# Minibinder mutations against a DUF538 family protein

A tryptophan set in a run of leucine, methionine and proline marks the binding site on this target, a DUF538 family protein from flowering plants (Mesangiospermae). The binder has 63 residues, arranged as an N-terminal loop and two helices. All structures and effects on binding described here are computed, and none has been tested experimentally.

Target sequence: MAEKEGAIINKGHEEGLKMAVSLMEEFELPLGLLHLADVIEVGFVKNTGYIWVKQEKNFEHKFKMIGKLVSYDTEMSGYVEKRRIKNLKGVKGRELMLWLPAYEITVDHPLTGNVQIKSLAGITKTFPAEAFAAGQ

Starting binder: NSEDYEFQFDDDMSKEEIIEAYLELLERVIEHLKENMDDEEERELSIEFIRQILEKLIELLSQ

Each variant is built on the best design so far, the incumbent, and compared with it.

## Ala21Gly

Ala21Gly is predicted to weaken binding. Ala21, in helix 1, only grazes target Leu96, yet the glycine variant cannot be placed reliably on the target. Glycine's tendency to destabilize helices may matter more than the small contact.

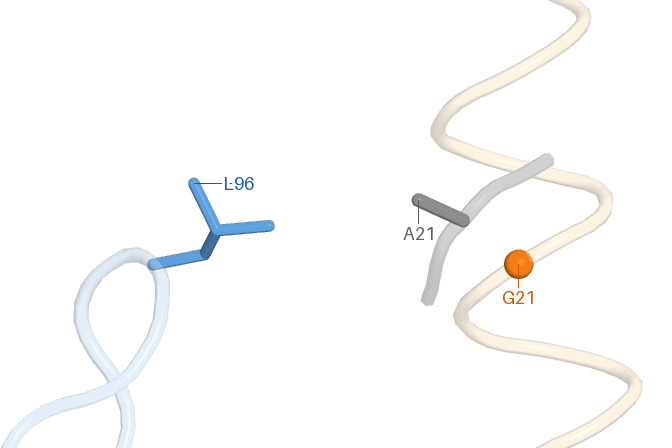
Ala21Gly beside target Leu96, with the old side chain in gray, the new in orange and the target in blue. Only one of the repeated predictions is pictured each time, with dashes for its possible hydrogen bonds; the text counts only contacts that most of the models share.

## Lys56Ala

With Lys56Ala, the modelled interaction gets stronger, and this variant becomes the incumbent. Lys56, in helix 2, lies against target Met97 but close to the like charge of target Arg94. Alanine keeps the methionine contact and probably relieves the repulsion. Binder Asp4 and Tyr5 also gain contacts along target Ile123 and Thr124, while binder Tyr22 loses its hydrogen bond to the backbone of target Leu96.

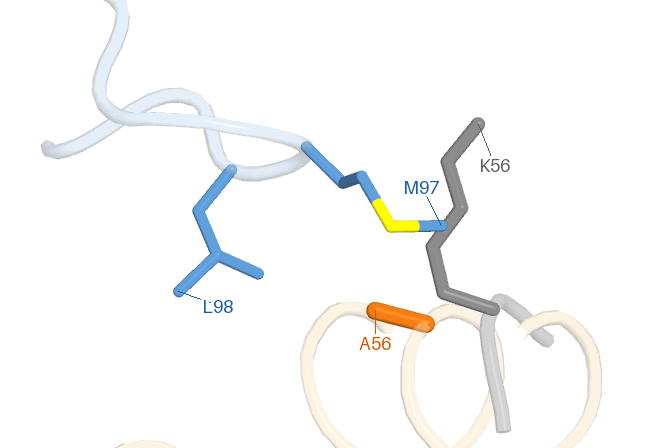
Lys56Ala with target Met97 and Leu98.

## His32Phe

The calculation disfavors His32Phe. Either ring at this helix 1 position rests on target Ala121, so phenylalanine finds no new partner. The cost may lie elsewhere: binder Glu6 loses a hydrogen bond to target Thr124, and binder Tyr22 and Val29 leave target Leu96 and Leu120, respectively.

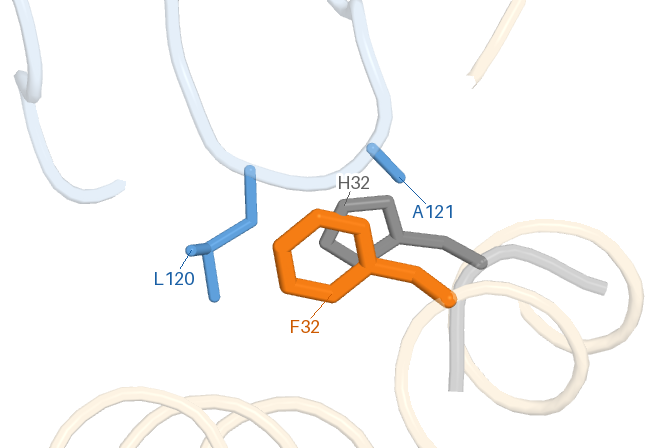
His32Phe with target Leu120 and Ala121.

## Tyr5Gln, Glu6Leu, Phe9Asn and Val29Lys

Together, Tyr5Gln, Glu6Leu, Phe9Asn and Val29Lys underperform badly in silico, giving no credible binding mode. In the incumbent's loop, Tyr5 and Glu6 hydrogen-bond along target Gly122 to Thr126, and Phe9 covers target Glu95 and Leu96. Val29, in helix 1, meets target Leu120. Losing hydrophobic cover and the glutamate's hydrogen bonds could both contribute.

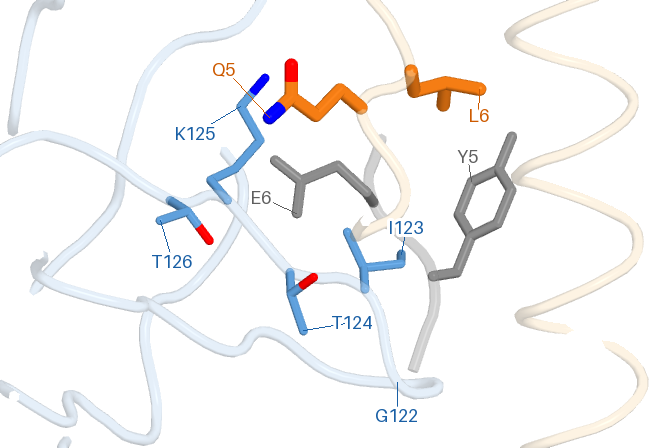
Tyr5Gln and Glu6Leu laid onto the earlier design's pose, beside target Gly122 through Thr126.

## Arg28Tyr, Phe49Leu, Ala56Leu and Leu60Tyr

Combining Arg28Tyr, Phe49Leu, Ala56Leu and Leu60Tyr is predicted to weaken binding greatly, and no dependable complex emerges. Beforehand, binder Phe49 sits on target Leu98, Leu100 and Leu120, binder Ala56 and Leu60 meet target Met97, and binder Arg28 brushes target Ala121. A smaller residue at 49 and larger ones near the methionine may spoil the fit of helix 2.

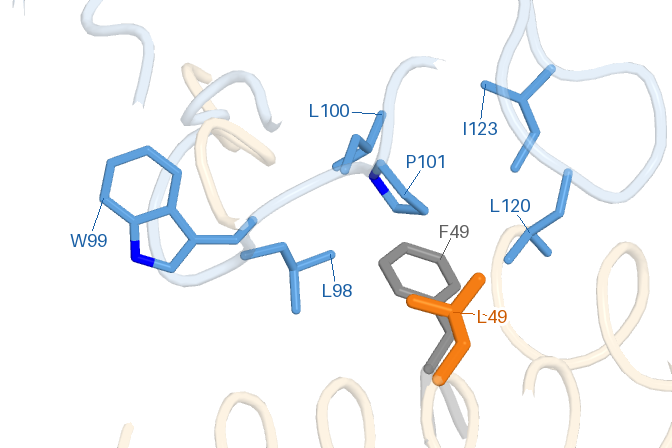
Phe49Leu laid onto the earlier design's pose, near target Leu98, Leu100 and Leu120.

## Ser2Phe, Phe7Tyr, Ala21Leu and His32Phe

The variant with Ser2Phe, Phe7Tyr, Ala21Leu and His32Phe outperforms the incumbent in silico, and all four mutations carry forward. In the binder's loop, Phe2 makes a glancing new contact with target Ala121. Tyr7 stays on target Ile123 but lacks the backbone hydrogen bonds that Phe7 makes to target Thr124 and Lys125. Binder position 21 has no consistent contact before or after.

Binder Phe32 now reaches target Tyr103 and Leu120 in place of Ala121. Binder Phe9 gains target Leu100, and binder Glu42 settles against target Tyr103. Broader nonpolar packing may explain the gain, but no single mutation can be credited, and His32Phe alone is disfavored.

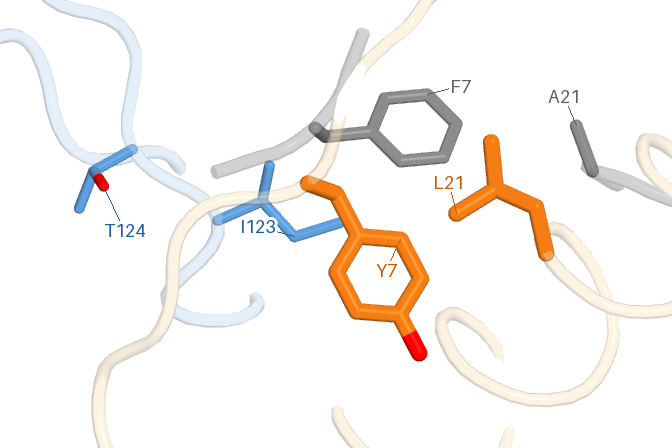
Phe7Tyr and Ala21Leu with target Ile123 and Thr124.

## Ser46Phe

The modelled interaction gets weaker with Ser46Phe. Ser46, in helix 2, scarcely reaches target Leu120. Phenylalanine makes full contact, but binder Phe32 loses that leucine and binder Glu42 parts from target Tyr103, suggesting that the ring crowds its neighbors.

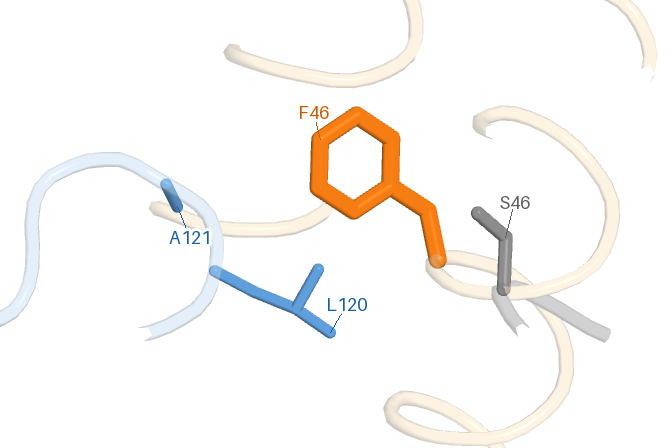
Ser46Phe beside target Leu120 and Ala121.

## Phe32Met

Phe32Met underperforms in silico. The methionine touches target Ala121 instead of spanning target Tyr103 and Leu120, and binder Glu42 also loses its hold on the tyrosine. In this background, a rigid ring seems to fill the space better than a flexible chain.

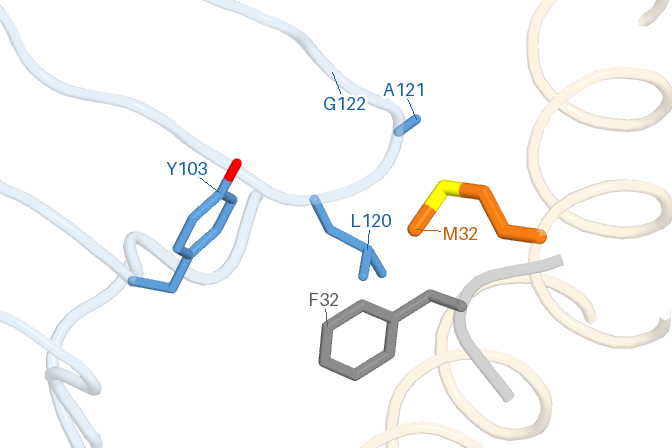
Phe32Met with target Tyr103, Leu120 and Ala121.

## Phe32Met, Glu42Phe, Phe49Asp and Ala56Glu

The set Phe32Met, Glu42Phe, Phe49Asp and Ala56Glu is heavily disfavored by the calculation, and its placement is uncertain. Besides repeating Phe32Met, it removes the binder glutamate that bonds to target Lys89 and Tyr103. It also puts charges where binder Phe49 meets target Leu100, Pro101 and Leu120, and where binder Ala56 meets target Met97. Burying carboxylates on such nonpolar surfaces is probably costly, though the effects are not separated.

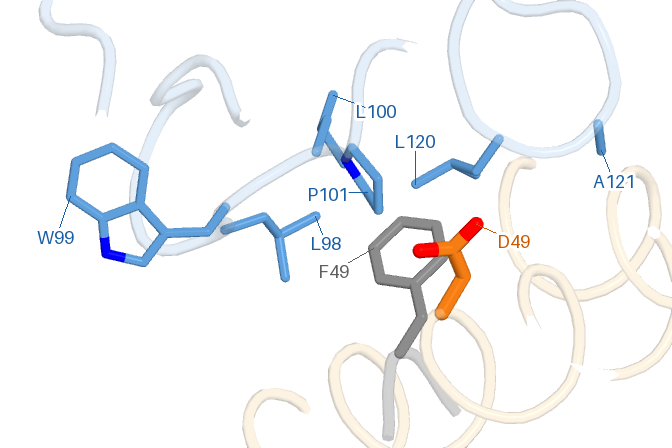
Phe49Asp among target Leu100, Pro101 and Leu120.

## Arg28Trp

Arg28Trp makes the modelled interaction much weaker. Arg28, in helix 1, rests on target Ala121 and hydrogen-bonds to its backbone. Tryptophan adds contact with target Leu120 but gives up that bond, while binder Glu42 and Leu45 lose packing on target Tyr103 and Lys89, respectively. The extra bulk appears a poor exchange for the polar anchor.

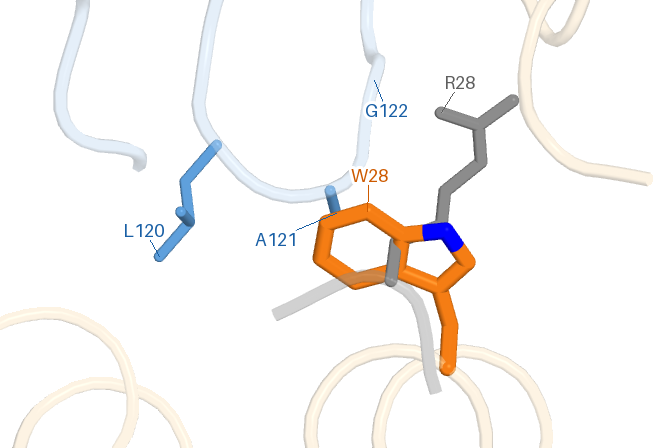
Arg28Trp beside target Leu120, Ala121 and Gly122.

## Ser46Leu

Ser46Leu leaves predicted binding essentially unchanged, so serine stays. Leucine reaches target Leu120, at the expense of binder Phe32's contact there and binder Glu42's contacts with target Tyr103. Ser46Phe makes the same trade, so contacts alone do not explain why leucine is better tolerated.

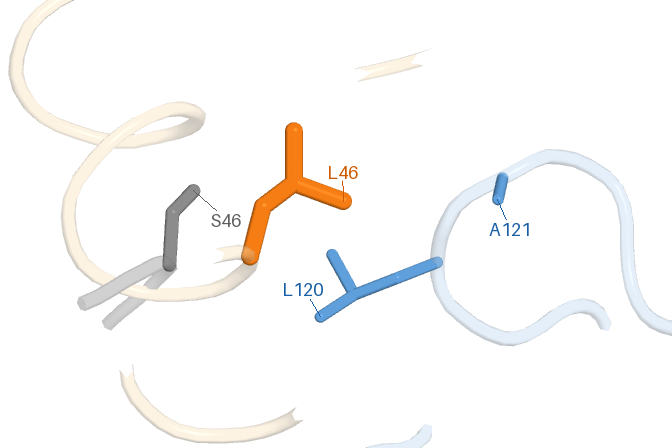
Ser46Leu beside target Leu120 and Ala121.

## Met13Leu, Leu45Lys, Phe49Trp and Leu60His

With Met13Leu, Leu45Lys, Phe49Trp and Leu60His, predicted binding weakens sharply and the binder finds no convincing position. The incumbent's Leu45 and Phe49 share target Pro101 and Leu120, its Leu60 meets target Met97, and its Met13 skims target Leu96. Lysine at 45 could repel nearby target Lys89, and tryptophan may be too large, but neither is tested alone.

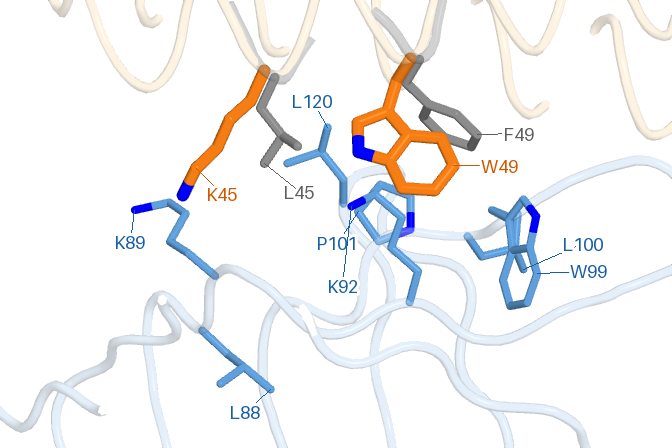
Phe49Trp and Leu45Lys laid onto the earlier design's pose, near target Lys89, Pro101 and Leu120.

## Gln52Phe

Gln52Phe is strongly disfavored by the calculation. Gln52, in helix 2, lies against target Leu98 and Trp99 and hydrogen-bonds to the tryptophan's backbone. Phenylalanine contacts target Lys92 and Trp99 but cannot make that bond, probably leaving a polar group on the strand without a partner.

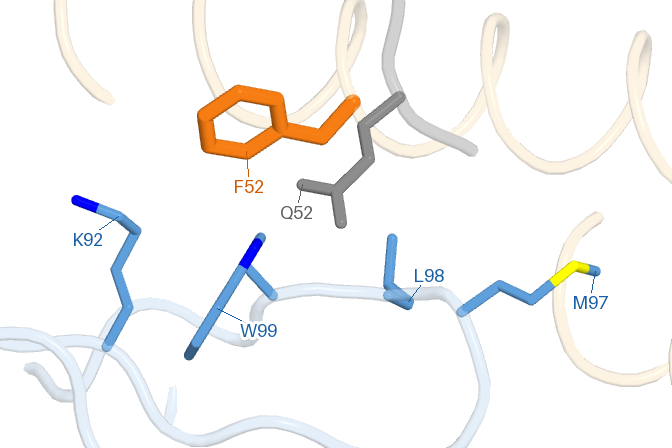
Gln52Phe with target Lys92, Leu98 and Trp99.

## Phe9Leu, Tyr22Trp, Leu45Glu and Phe49Lys

Phe9Leu, Tyr22Trp, Leu45Glu and Phe49Lys jointly underperform by a wide margin in silico, with no well-defined complex. In the incumbent, Phe9 and Tyr22 cover target Leu96 and nearby leucines, and Tyr22 hydrogen-bonds to the backbone of target Met97. Resizing these side chains may disturb the fit, while the new charges at 45 and 49 would face nonpolar target Pro101 and Leu120.

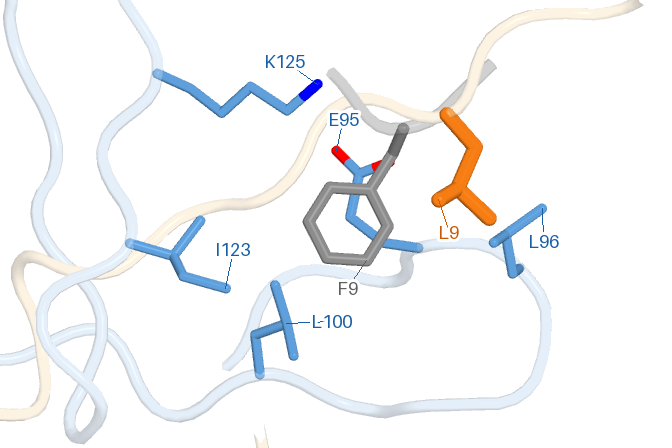
Phe9Leu laid onto the earlier design's pose, near target Leu96, Leu100 and Ile123.

## Ile53Glu

Ile53Glu is predicted to weaken binding severely. Ile53, in helix 2, sits against target Leu98, whereas the glutamate variant has no reliable bound arrangement. A charge facing this leucine seems enough to disrupt the interface, although effects on the binder's own fold are also possible.

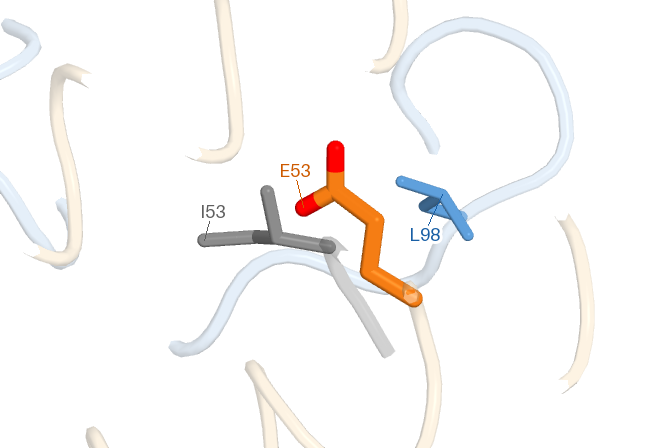
Ile53Glu beside target Leu98.

## Phe49Pro

The modelled interaction gets far weaker with Phe49Pro. Phenylalanine fits against target Leu100, Pro101 and Leu120, while proline makes only faint contacts in this patch. Binder Phe9 also loses target Leu100. The missing ring and proline's distortion of helix 2 may both contribute.

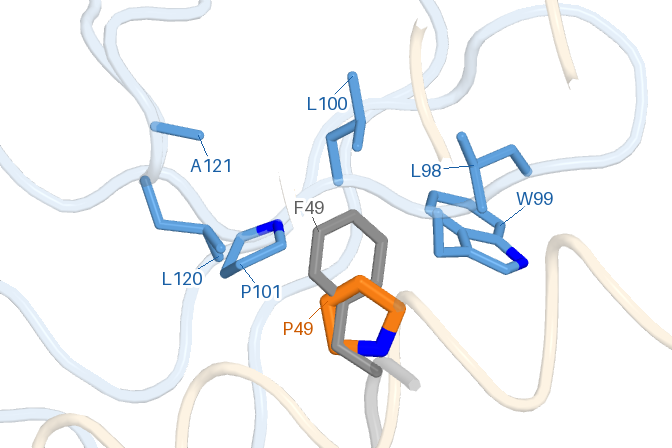
Phe49Pro among target Leu98, Leu100, Pro101 and Leu120.

## Glu42Leu

Glu42Leu is predicted to strengthen binding greatly, and it is kept. Glu42, in helix 2, forms a salt bridge with target Lys89 and both touches and hydrogen-bonds to target Tyr103. Leucine retains only the packing on Tyr103, and binder Leu45 shifts from the lysine to the same tyrosine. In the binder's loop, Tyr7 gains a backbone hydrogen bond to target Lys125. Nonpolar cover for the target's ring may be worth more than polar bonds that compete with water.

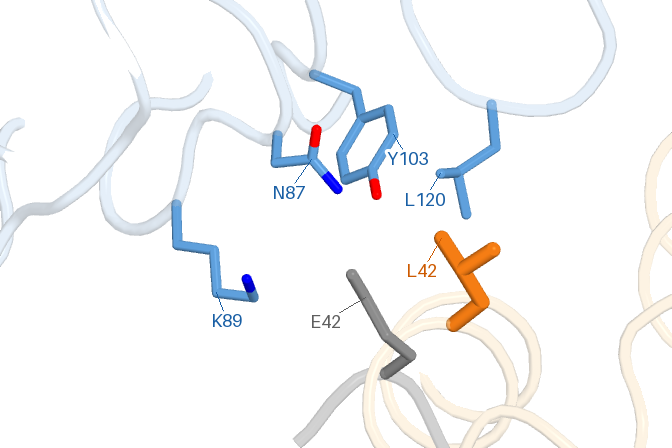
Glu42Leu with target Lys89, Tyr103 and Leu120.

## The resulting design

The best design overall carries Ser2Phe, Phe7Tyr, Ala21Leu, His32Phe, Glu42Leu and Lys56Ala. It far outperforms the starting binder in silico, and its interface is predicted with confidence.

Final binder: NFEDYEYQFDDDMSKEEIIELYLELLERVIEFLKENMDDEELRELSIEFIRQILEALIELLSQ

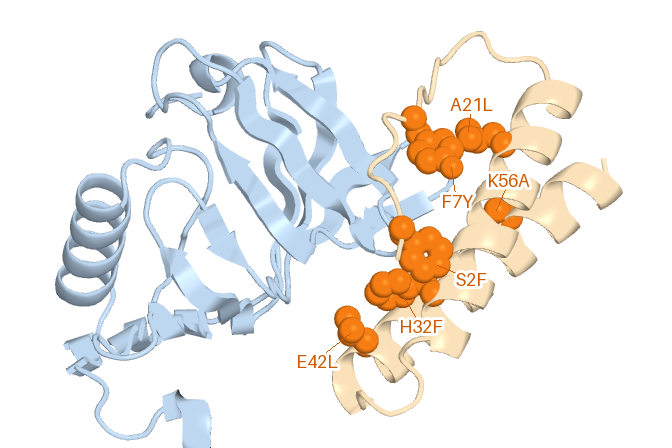
The final complex, with the target in pale blue, the binder in pale orange and side chains that differ from the start as orange spheres.

## What this target wants from a binder

The predictions favor a hydrophobic face on helix 2. Binder Phe49 supplies a ring for target Leu100, Pro101, Leu120 and Ile123, and binder Ile53 an aliphatic partner for target Leu98. Binder Leu42 and Leu45 cover target Tyr103, while small, neutral Ala56 joins Leu60 on target Met97. The binder's aromatic Phe9 and Tyr22 extend this surface over target Leu96. Phenylalanine at 32 is favored only alongside other mutations.

Around this face, the favored models keep hydrogen bonds to the target backbone, from binder Gln52 to target Trp99 and from binder Arg28 to target Ala121. Binder residues 5 to 7 also pair along target Gly122 to Thr126.

The calculations argue against charges on the nonpolar patch, lysine near target Arg94, glycine at 21 or proline at 49 in the binder's helices, and aromatic replacements at binder positions 28, 46 and 52.